The site on this target poses a mixed chemical problem. Greasy methionine, leucine and isoleucine side chains lie alongside tyrosines, an asparagine, serines and a pair of glutamates, mostly on helices. A binder must therefore bury hydrophobic surface while also satisfying polar groups and negative charge. The target is a DUF1844 domain-containing protein from an Omnitrophica bacterium, and the binder is a nanobody that can reach it through three variable loops, CDR1, CDR2 and CDR3. Binding was never measured here: the structures and the effects of mutations alike are computed by a structure prediction model.

Target sequence: MMDQENQKKVDENWKNQVNKEKKESVDSNDVYHQPTFSIFLSSLGMQAMIAMGKLENPLTKKSETNFEQARFLIDTLGVIEQKTRNNLNPEEKTLLEEYLYNLRMMYIELKKSTND

Starting nanobody sequence: QVQLQESGGGLVQPGGSLRLSCAASGSIPMILSMGWYRQVPGKERELVATIANSGKTNFADSARGRFTISRGNAKNTVYLQMNNLKPEDTAVYYCWSRSMTYGVEDTWGQGTQVTVSS

Residues are numbered sequentially along each chain as shown. The starting design had no confidently predicted placement on the target, so its contacts could not be read, and it served as the first current lead.

The first variant carried P29E, M30L and S33A in CDR1 and D106E in CDR3, and was predicted to be strongly beneficial, becoming the current lead. Binder Leu30 now packed against target Met49 and Leu55, while Glu29 lightly touched Met106 and Ala33 lightly touched Glu98. Glu106 had no steady contact. Leucine's greasy side chain suits its hydrophobic neighbors, but the four mutations came together and their shares cannot be separated.

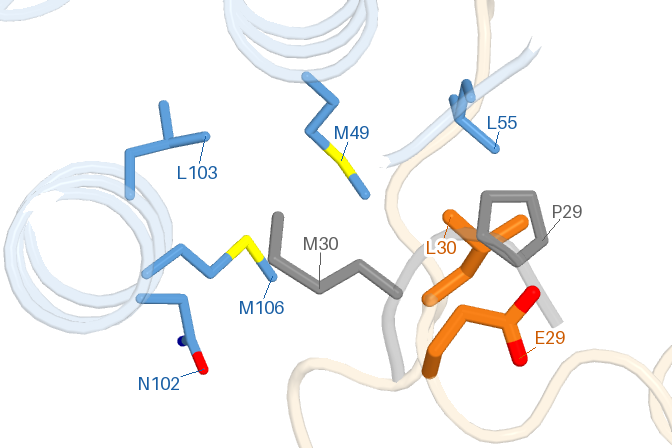
Close-up of M30L and P29E, with old side chains gray, new ones orange and target residues, including Met49, Leu55 and Met106, blue. These views use one predicted model apiece and draw its polar contacts as dashes; some don't hold up in repeat predictions, and the text doesn't count them.

The next variant combined E29L in CDR1, N53G in CDR2, and S99A and E105I in CDR3. It underperformed the current lead by a wide margin in silico, and the lead stood. In that lead, binder Asn53 hydrogen-bonded to and packed against target Asn102, whereas Ser99 only grazed Tyr99 and Glu105 had no steady contact. The variant had no confident placement. Glycine has no side chain with which to replace asparagine's polar contact, a likely but unisolated contributor.

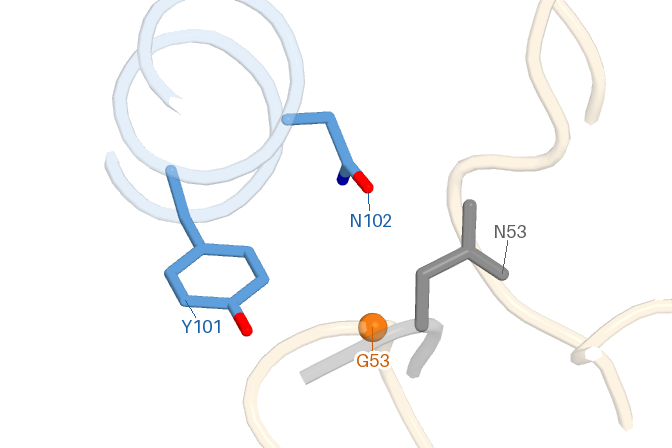
Close-up of N53G, with target residues Tyr101 and Asn102.

L30T and L32F in CDR1, S54L in CDR2 and Y102R in CDR3 made up the following variant, which was predicted to be strongly deleterious and was not carried forward. The lead's Leu30 packed on target Met49 and Leu55, Leu32 on Glu98, Tyr99 and Asn102, Ser54 on Tyr101, and Tyr102 on Met46. None of these contacts could be confidently placed afterward. Threonine is shorter and more polar than leucine, which may have weakened the greasy contact at position 30, though any of the four could have contributed.

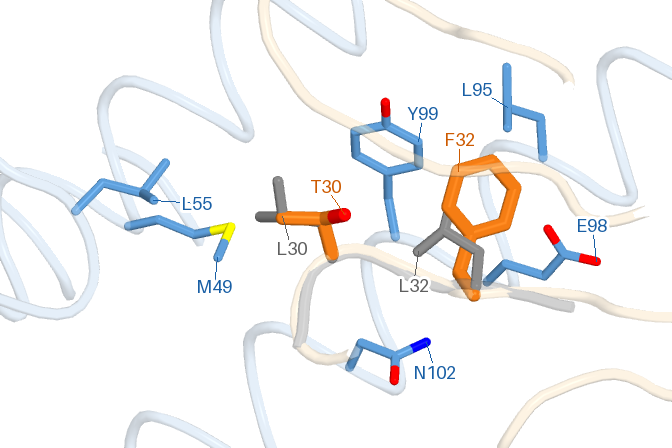
Close-up of L32F and L30T, laid onto the earlier design's pose, with target residues including Met49, Leu55, Glu98 and Tyr99.

A single mutation in CDR1, E29R, was much less likely to bind, by the model, and the current lead was kept. Glu29 had made only light contact with target Met106, and the arginine variant gave no confident placement. The mutation reversed the side chain's charge, but so slight a contact does not explain so large an effect.

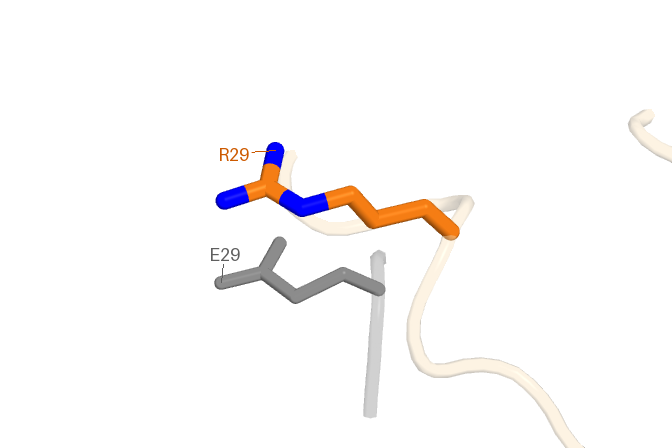
Close-up of E29R, where no target residue is close enough to be drawn.

V104P, alone in CDR3, was predicted to be neutral, so the current lead did not change. Val104 packed on target Ser38 and Leu95, and Pro104 did the same. Both side chains are small and nonpolar, which probably explains why the exchange cost little.

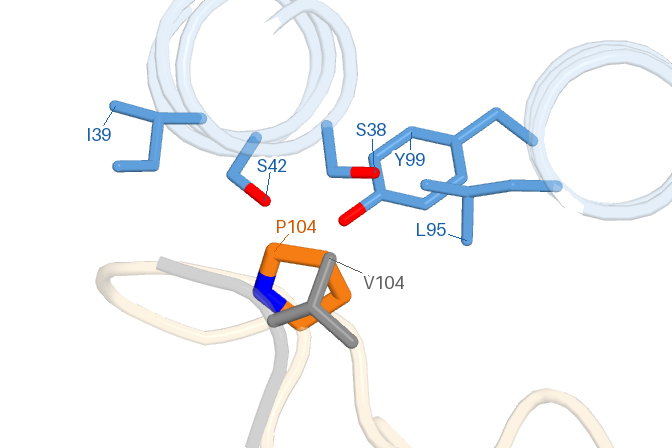
Close-up of V104P, with target residues including Ser38 and Leu95.

With E29F and L30I in CDR1, A52R in CDR2 and Y102F in CDR3, the next variant was predicted to destabilize the complex severely, and the lead remained in place. Before the change, Glu29 brushed Met106, Leu30 packed on Met49 and Leu55, Ala52 packed on Glu98, and Tyr102 packed on Met46. No confident placement survived. An arginine at position 52 could in principle attract the target's glutamate, but its greater bulk may have been poorly accommodated there; the combination leaves this open.

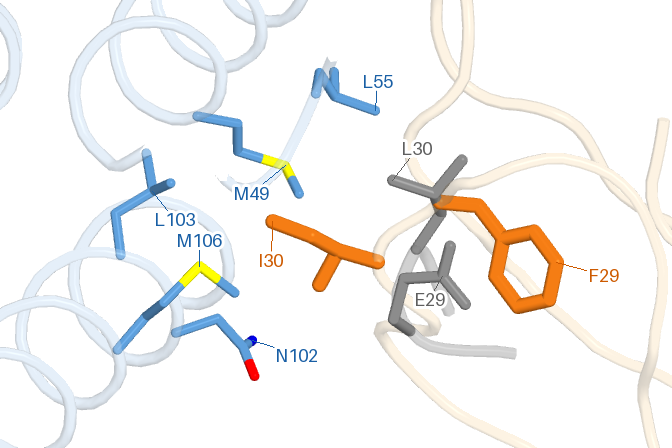
Close-up of L30I and E29F, with target residues including Met49, Leu55 and Met106.

T101R in CDR3 was expected to make little difference, and the current lead was retained. The backbone of Thr101 had hydrogen-bonded to target Ser42; Arg101 instead made only loose contact with Ser42 and Tyr99. Elsewhere, binder Tyr102 gained packing on Ile39, which may have offset the lost hydrogen bond.

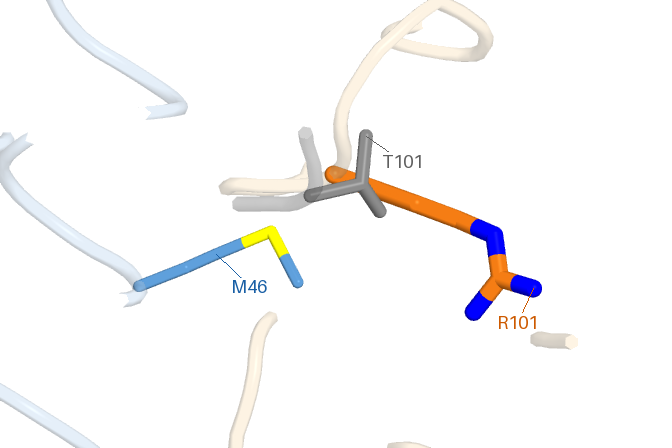
Close-up of T101R, with target residue Met46.

R98E and V104A, both in CDR3, formed a variant that was far less likely to bind, by the model, and it was set aside. In the lead, binder Arg98 formed a salt bridge with target Glu98, and Val104 packed on Ser38 and Leu95. Neither contact could be confidently placed in the variant. Putting a glutamate opposite a glutamate replaces attraction with repulsion, a probable cause, although V104A may also have contributed.

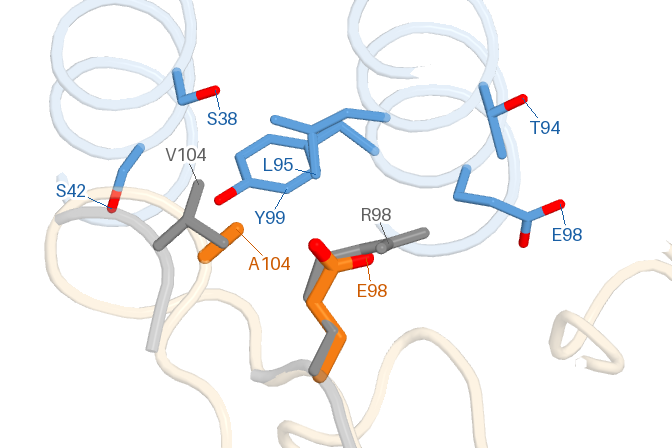
Close-up of V104A and R98E, with target residues including Ser38, Leu95 and Glu98.

L32Y and A33T in CDR1 were together expected to hurt binding, plainly though not drastically, and the lead was unchanged. Tyr32 kept packing on target Glu98 and Tyr99 and gained Leu95, but lost Asn102; Thr33 lost Ala33's light touch on Glu98. Binder Ser54 gained hydrogen bonds to Glu98, one through its backbone, and Met100 exchanged Gly45 and Leu103 for Asn102. The salt bridge from Arg98 to Glu98 disappeared. Losing that charge pairing may have outweighed the new contacts, but the two mutations were not separated.

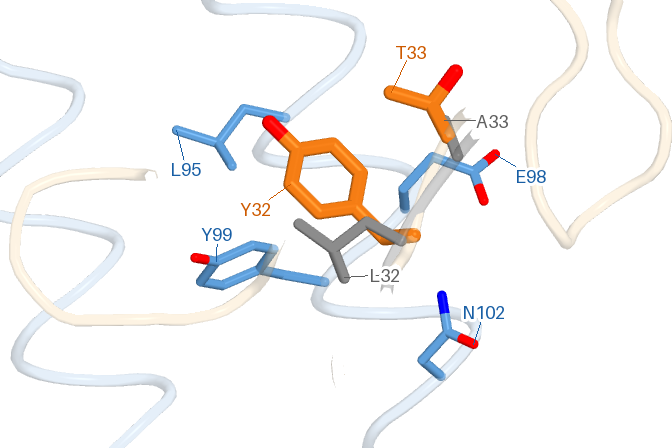
Close-up of L32Y and A33T, with target residues Leu95, Glu98, Tyr99 and Asn102.

The variant with E29L and L30M in CDR1, N53G in CDR2 and V104P in CDR3 fell far below the current lead in silico and was not adopted. Glu29's light touch on Met106, Leu30's packing on Met49 and Leu55, Asn53's hydrogen bond and packing with Asn102, and Val104's packing on Ser38 and Leu95 all gave way to an unconfident placement. Removing the asparagine side chain again offers a plausible reason, not an isolated one.

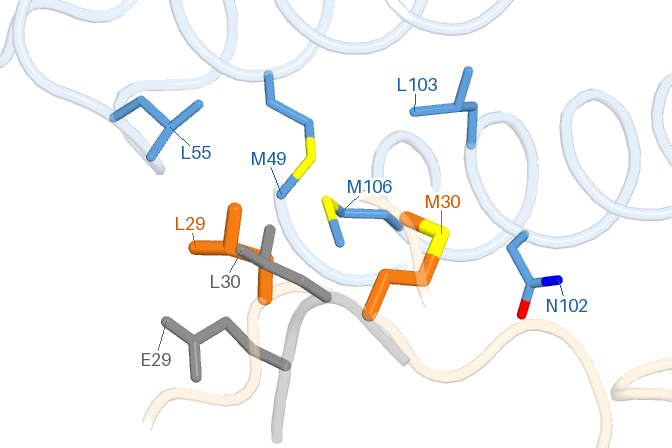
Close-up of L30M and E29L, with target residues including Met49, Leu55 and Met106.

Y102S and E105V, two CDR3 mutations, were together predicted to be beneficial, and this variant became the current lead. Tyr102 had packed on target Met46; Ser102 made lighter contact with Ile39, Ser42 and Met46. Val105 touched Ser38, where Glu105 had no steady contact. Binder Arg98 gained packing on Glu98, while Val104 lost its packing on Leu95. Trading a charged side chain for a nonpolar one, beside a smaller serine, may have let the loop settle more favorably, but the credit cannot be divided.

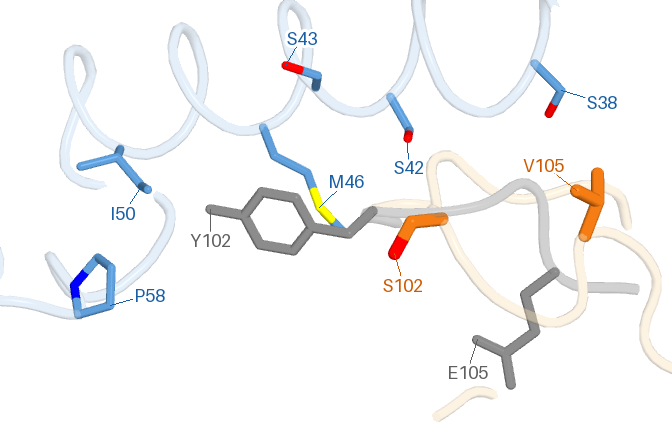
Close-up of Y102S and E105V, with target residues including Ser38, Ser42 and Met46.

N53W, a lone CDR2 mutation, was predicted to be strongly deleterious, leaving the lead as it was. Asn53 had hydrogen-bonded to target Asn102 and packed on both Tyr101 and Asn102; with tryptophan, no placement was confident. Tryptophan is far larger and lacks asparagine's amide, so it probably could not take over the same compact polar role.

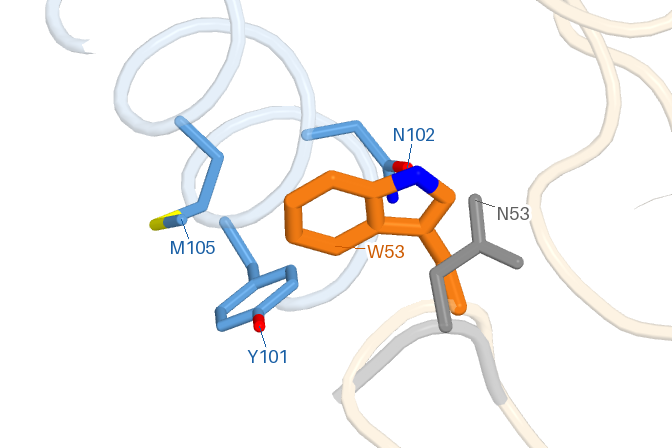
Close-up of N53W, laid onto the earlier design's pose, with target residues including Tyr101 and Asn102.

L32N in CDR1, S54K in CDR2, and T101R and S102N in CDR3 came together in a variant expected to hurt binding greatly, and it was not carried forward. Leu32 had packed on target Glu98, Tyr99 and Asn102, and Ser54 on Tyr101. Thr101 had lightly touched Ser42, Met46 and Tyr99, while Ser102 had done so with Ile39, Ser42 and Met46. Confidence in the placement was lost. Asparagine is more polar than leucine and may have weakened packing at position 32, although the other mutations confound this.

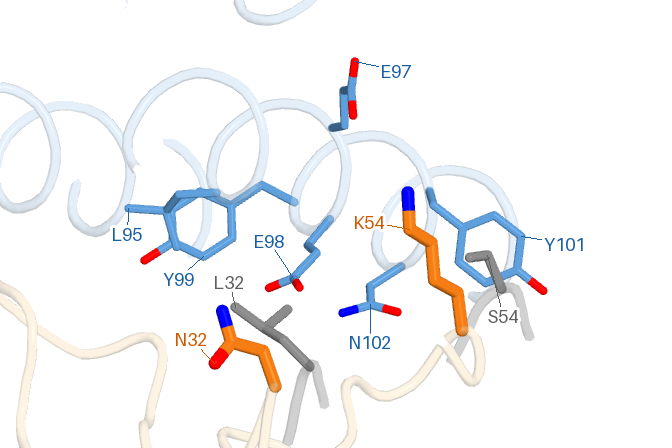
Close-up of L32N and S54K, with target residues including Glu98, Tyr99, Tyr101 and Asn102.

A52S, alone in CDR2, substantially underperformed the current lead in silico, which was therefore kept. Ala52 had made light contact with target Glu98; Ser52 packed against it more firmly, and Leu30 gained packing on Met49. Binder Arg98, however, lost its packing on Glu98. That loss may matter, but these contacts do not account for the size of the drop.

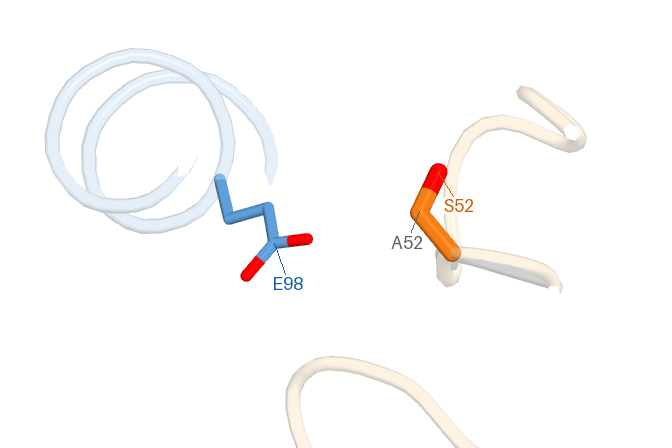
Close-up of A52S, with target residue Glu98.

R98L, again a single CDR3 mutation, was predicted to be deleterious, and the lead held. Arg98 had packed on target Leu95 and Glu98 and formed a salt bridge with Glu98. Leu98 packed instead on Met49 and Leu55, in a different overall pose. Leucine cannot pair with the glutamate's charge, which probably explains the shift away from it.

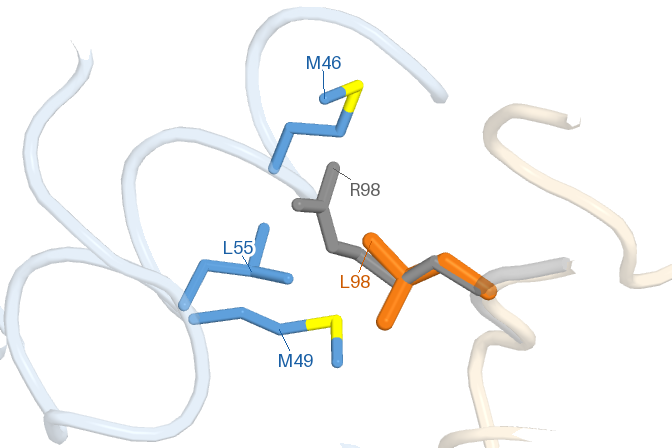
Close-up of R98L, with the old binder laid onto the new pose and target residues Met46, Met49 and Leu55.

V104P in CDR3, now alongside Ser102 and Val105, was predicted to be beneficial and became the current lead. Neither Val104 nor Pro104 had steady target contact in this setting. Leu30 gained packing on target Met46, while Asn53 lost packing on Tyr101 and Met100 lost Gly45. The direct contacts do not explain the gain; proline's restricted backbone may have suited the altered loop, unlike the earlier one, where the same mutation was neutral.

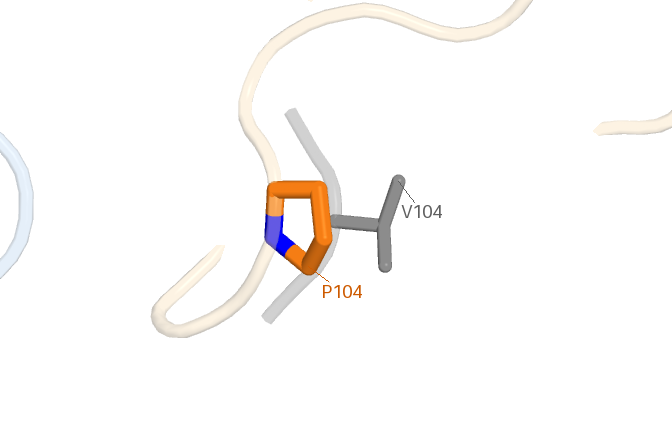
Close-up of V104P, where no target residue is close enough to be drawn.

This last variant was the overall best, and was predicted to be far better than the starting design, with moderate confidence in its interface.

Final nanobody sequence: QVQLQESGGGLVQPGGSLRLSCAASGSIELILAMGWYRQVPGKERELVATIANSGKTNFADSARGRFTISRGNAKNTVYLQMNNLKPEDTAVYYCWSRSMTSGPVETWGQGTQVTVSS

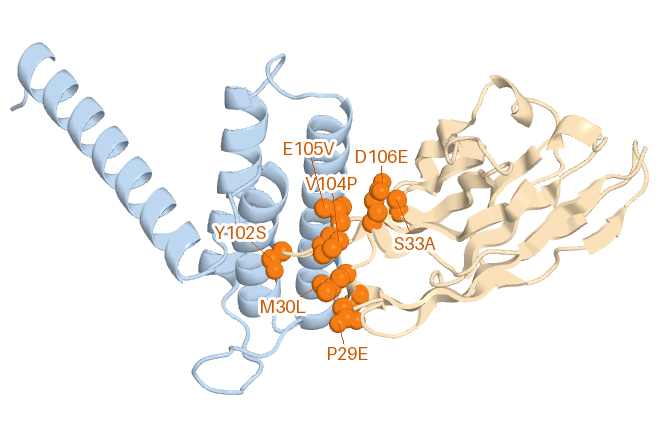
The whole final complex, with the target pale blue, the binder pale orange, and side chains that differ from the start shown as orange spheres.

Overall, the predictions favored a binder that combined greasy packing with a few well-placed polar and charged groups. The clearest needs were at binder positions 98 and 53. Arginine at 98 paired with target Glu98, and leucine alone there was unfavorable. Asparagine at 53 bonded with target Asn102, and tryptophan alone was strongly unfavorable; glycine appeared only in poorly ranked combinations.

In CDR1, Leu30 faced target methionines and Leu32 packed on Glu98, Tyr99 and Asn102. The predictions favored keeping both leucines, though every alternative at these positions came with other mutations. Glutamate at 29 and alanine at 52 were also favored over arginine and serine, respectively, for reasons the contacts left unclear. Ser54 packed on target Tyr101, and its replacements by leucine or lysine fared poorly only in combinations. Met100 packed on Tyr99 and Leu103 and was never varied.

In the rest of CDR3, serine at 102 with valine at 105 was favored as a pair, and proline at 104 helped only after that pair was present. Arginine at 101 was tolerated alone in an earlier lead. The predictions thus advised against losing the positive charge at 98, against removing or greatly enlarging the side chain at 53, and, more tentatively, against polar replacements for the CDR1 leucines.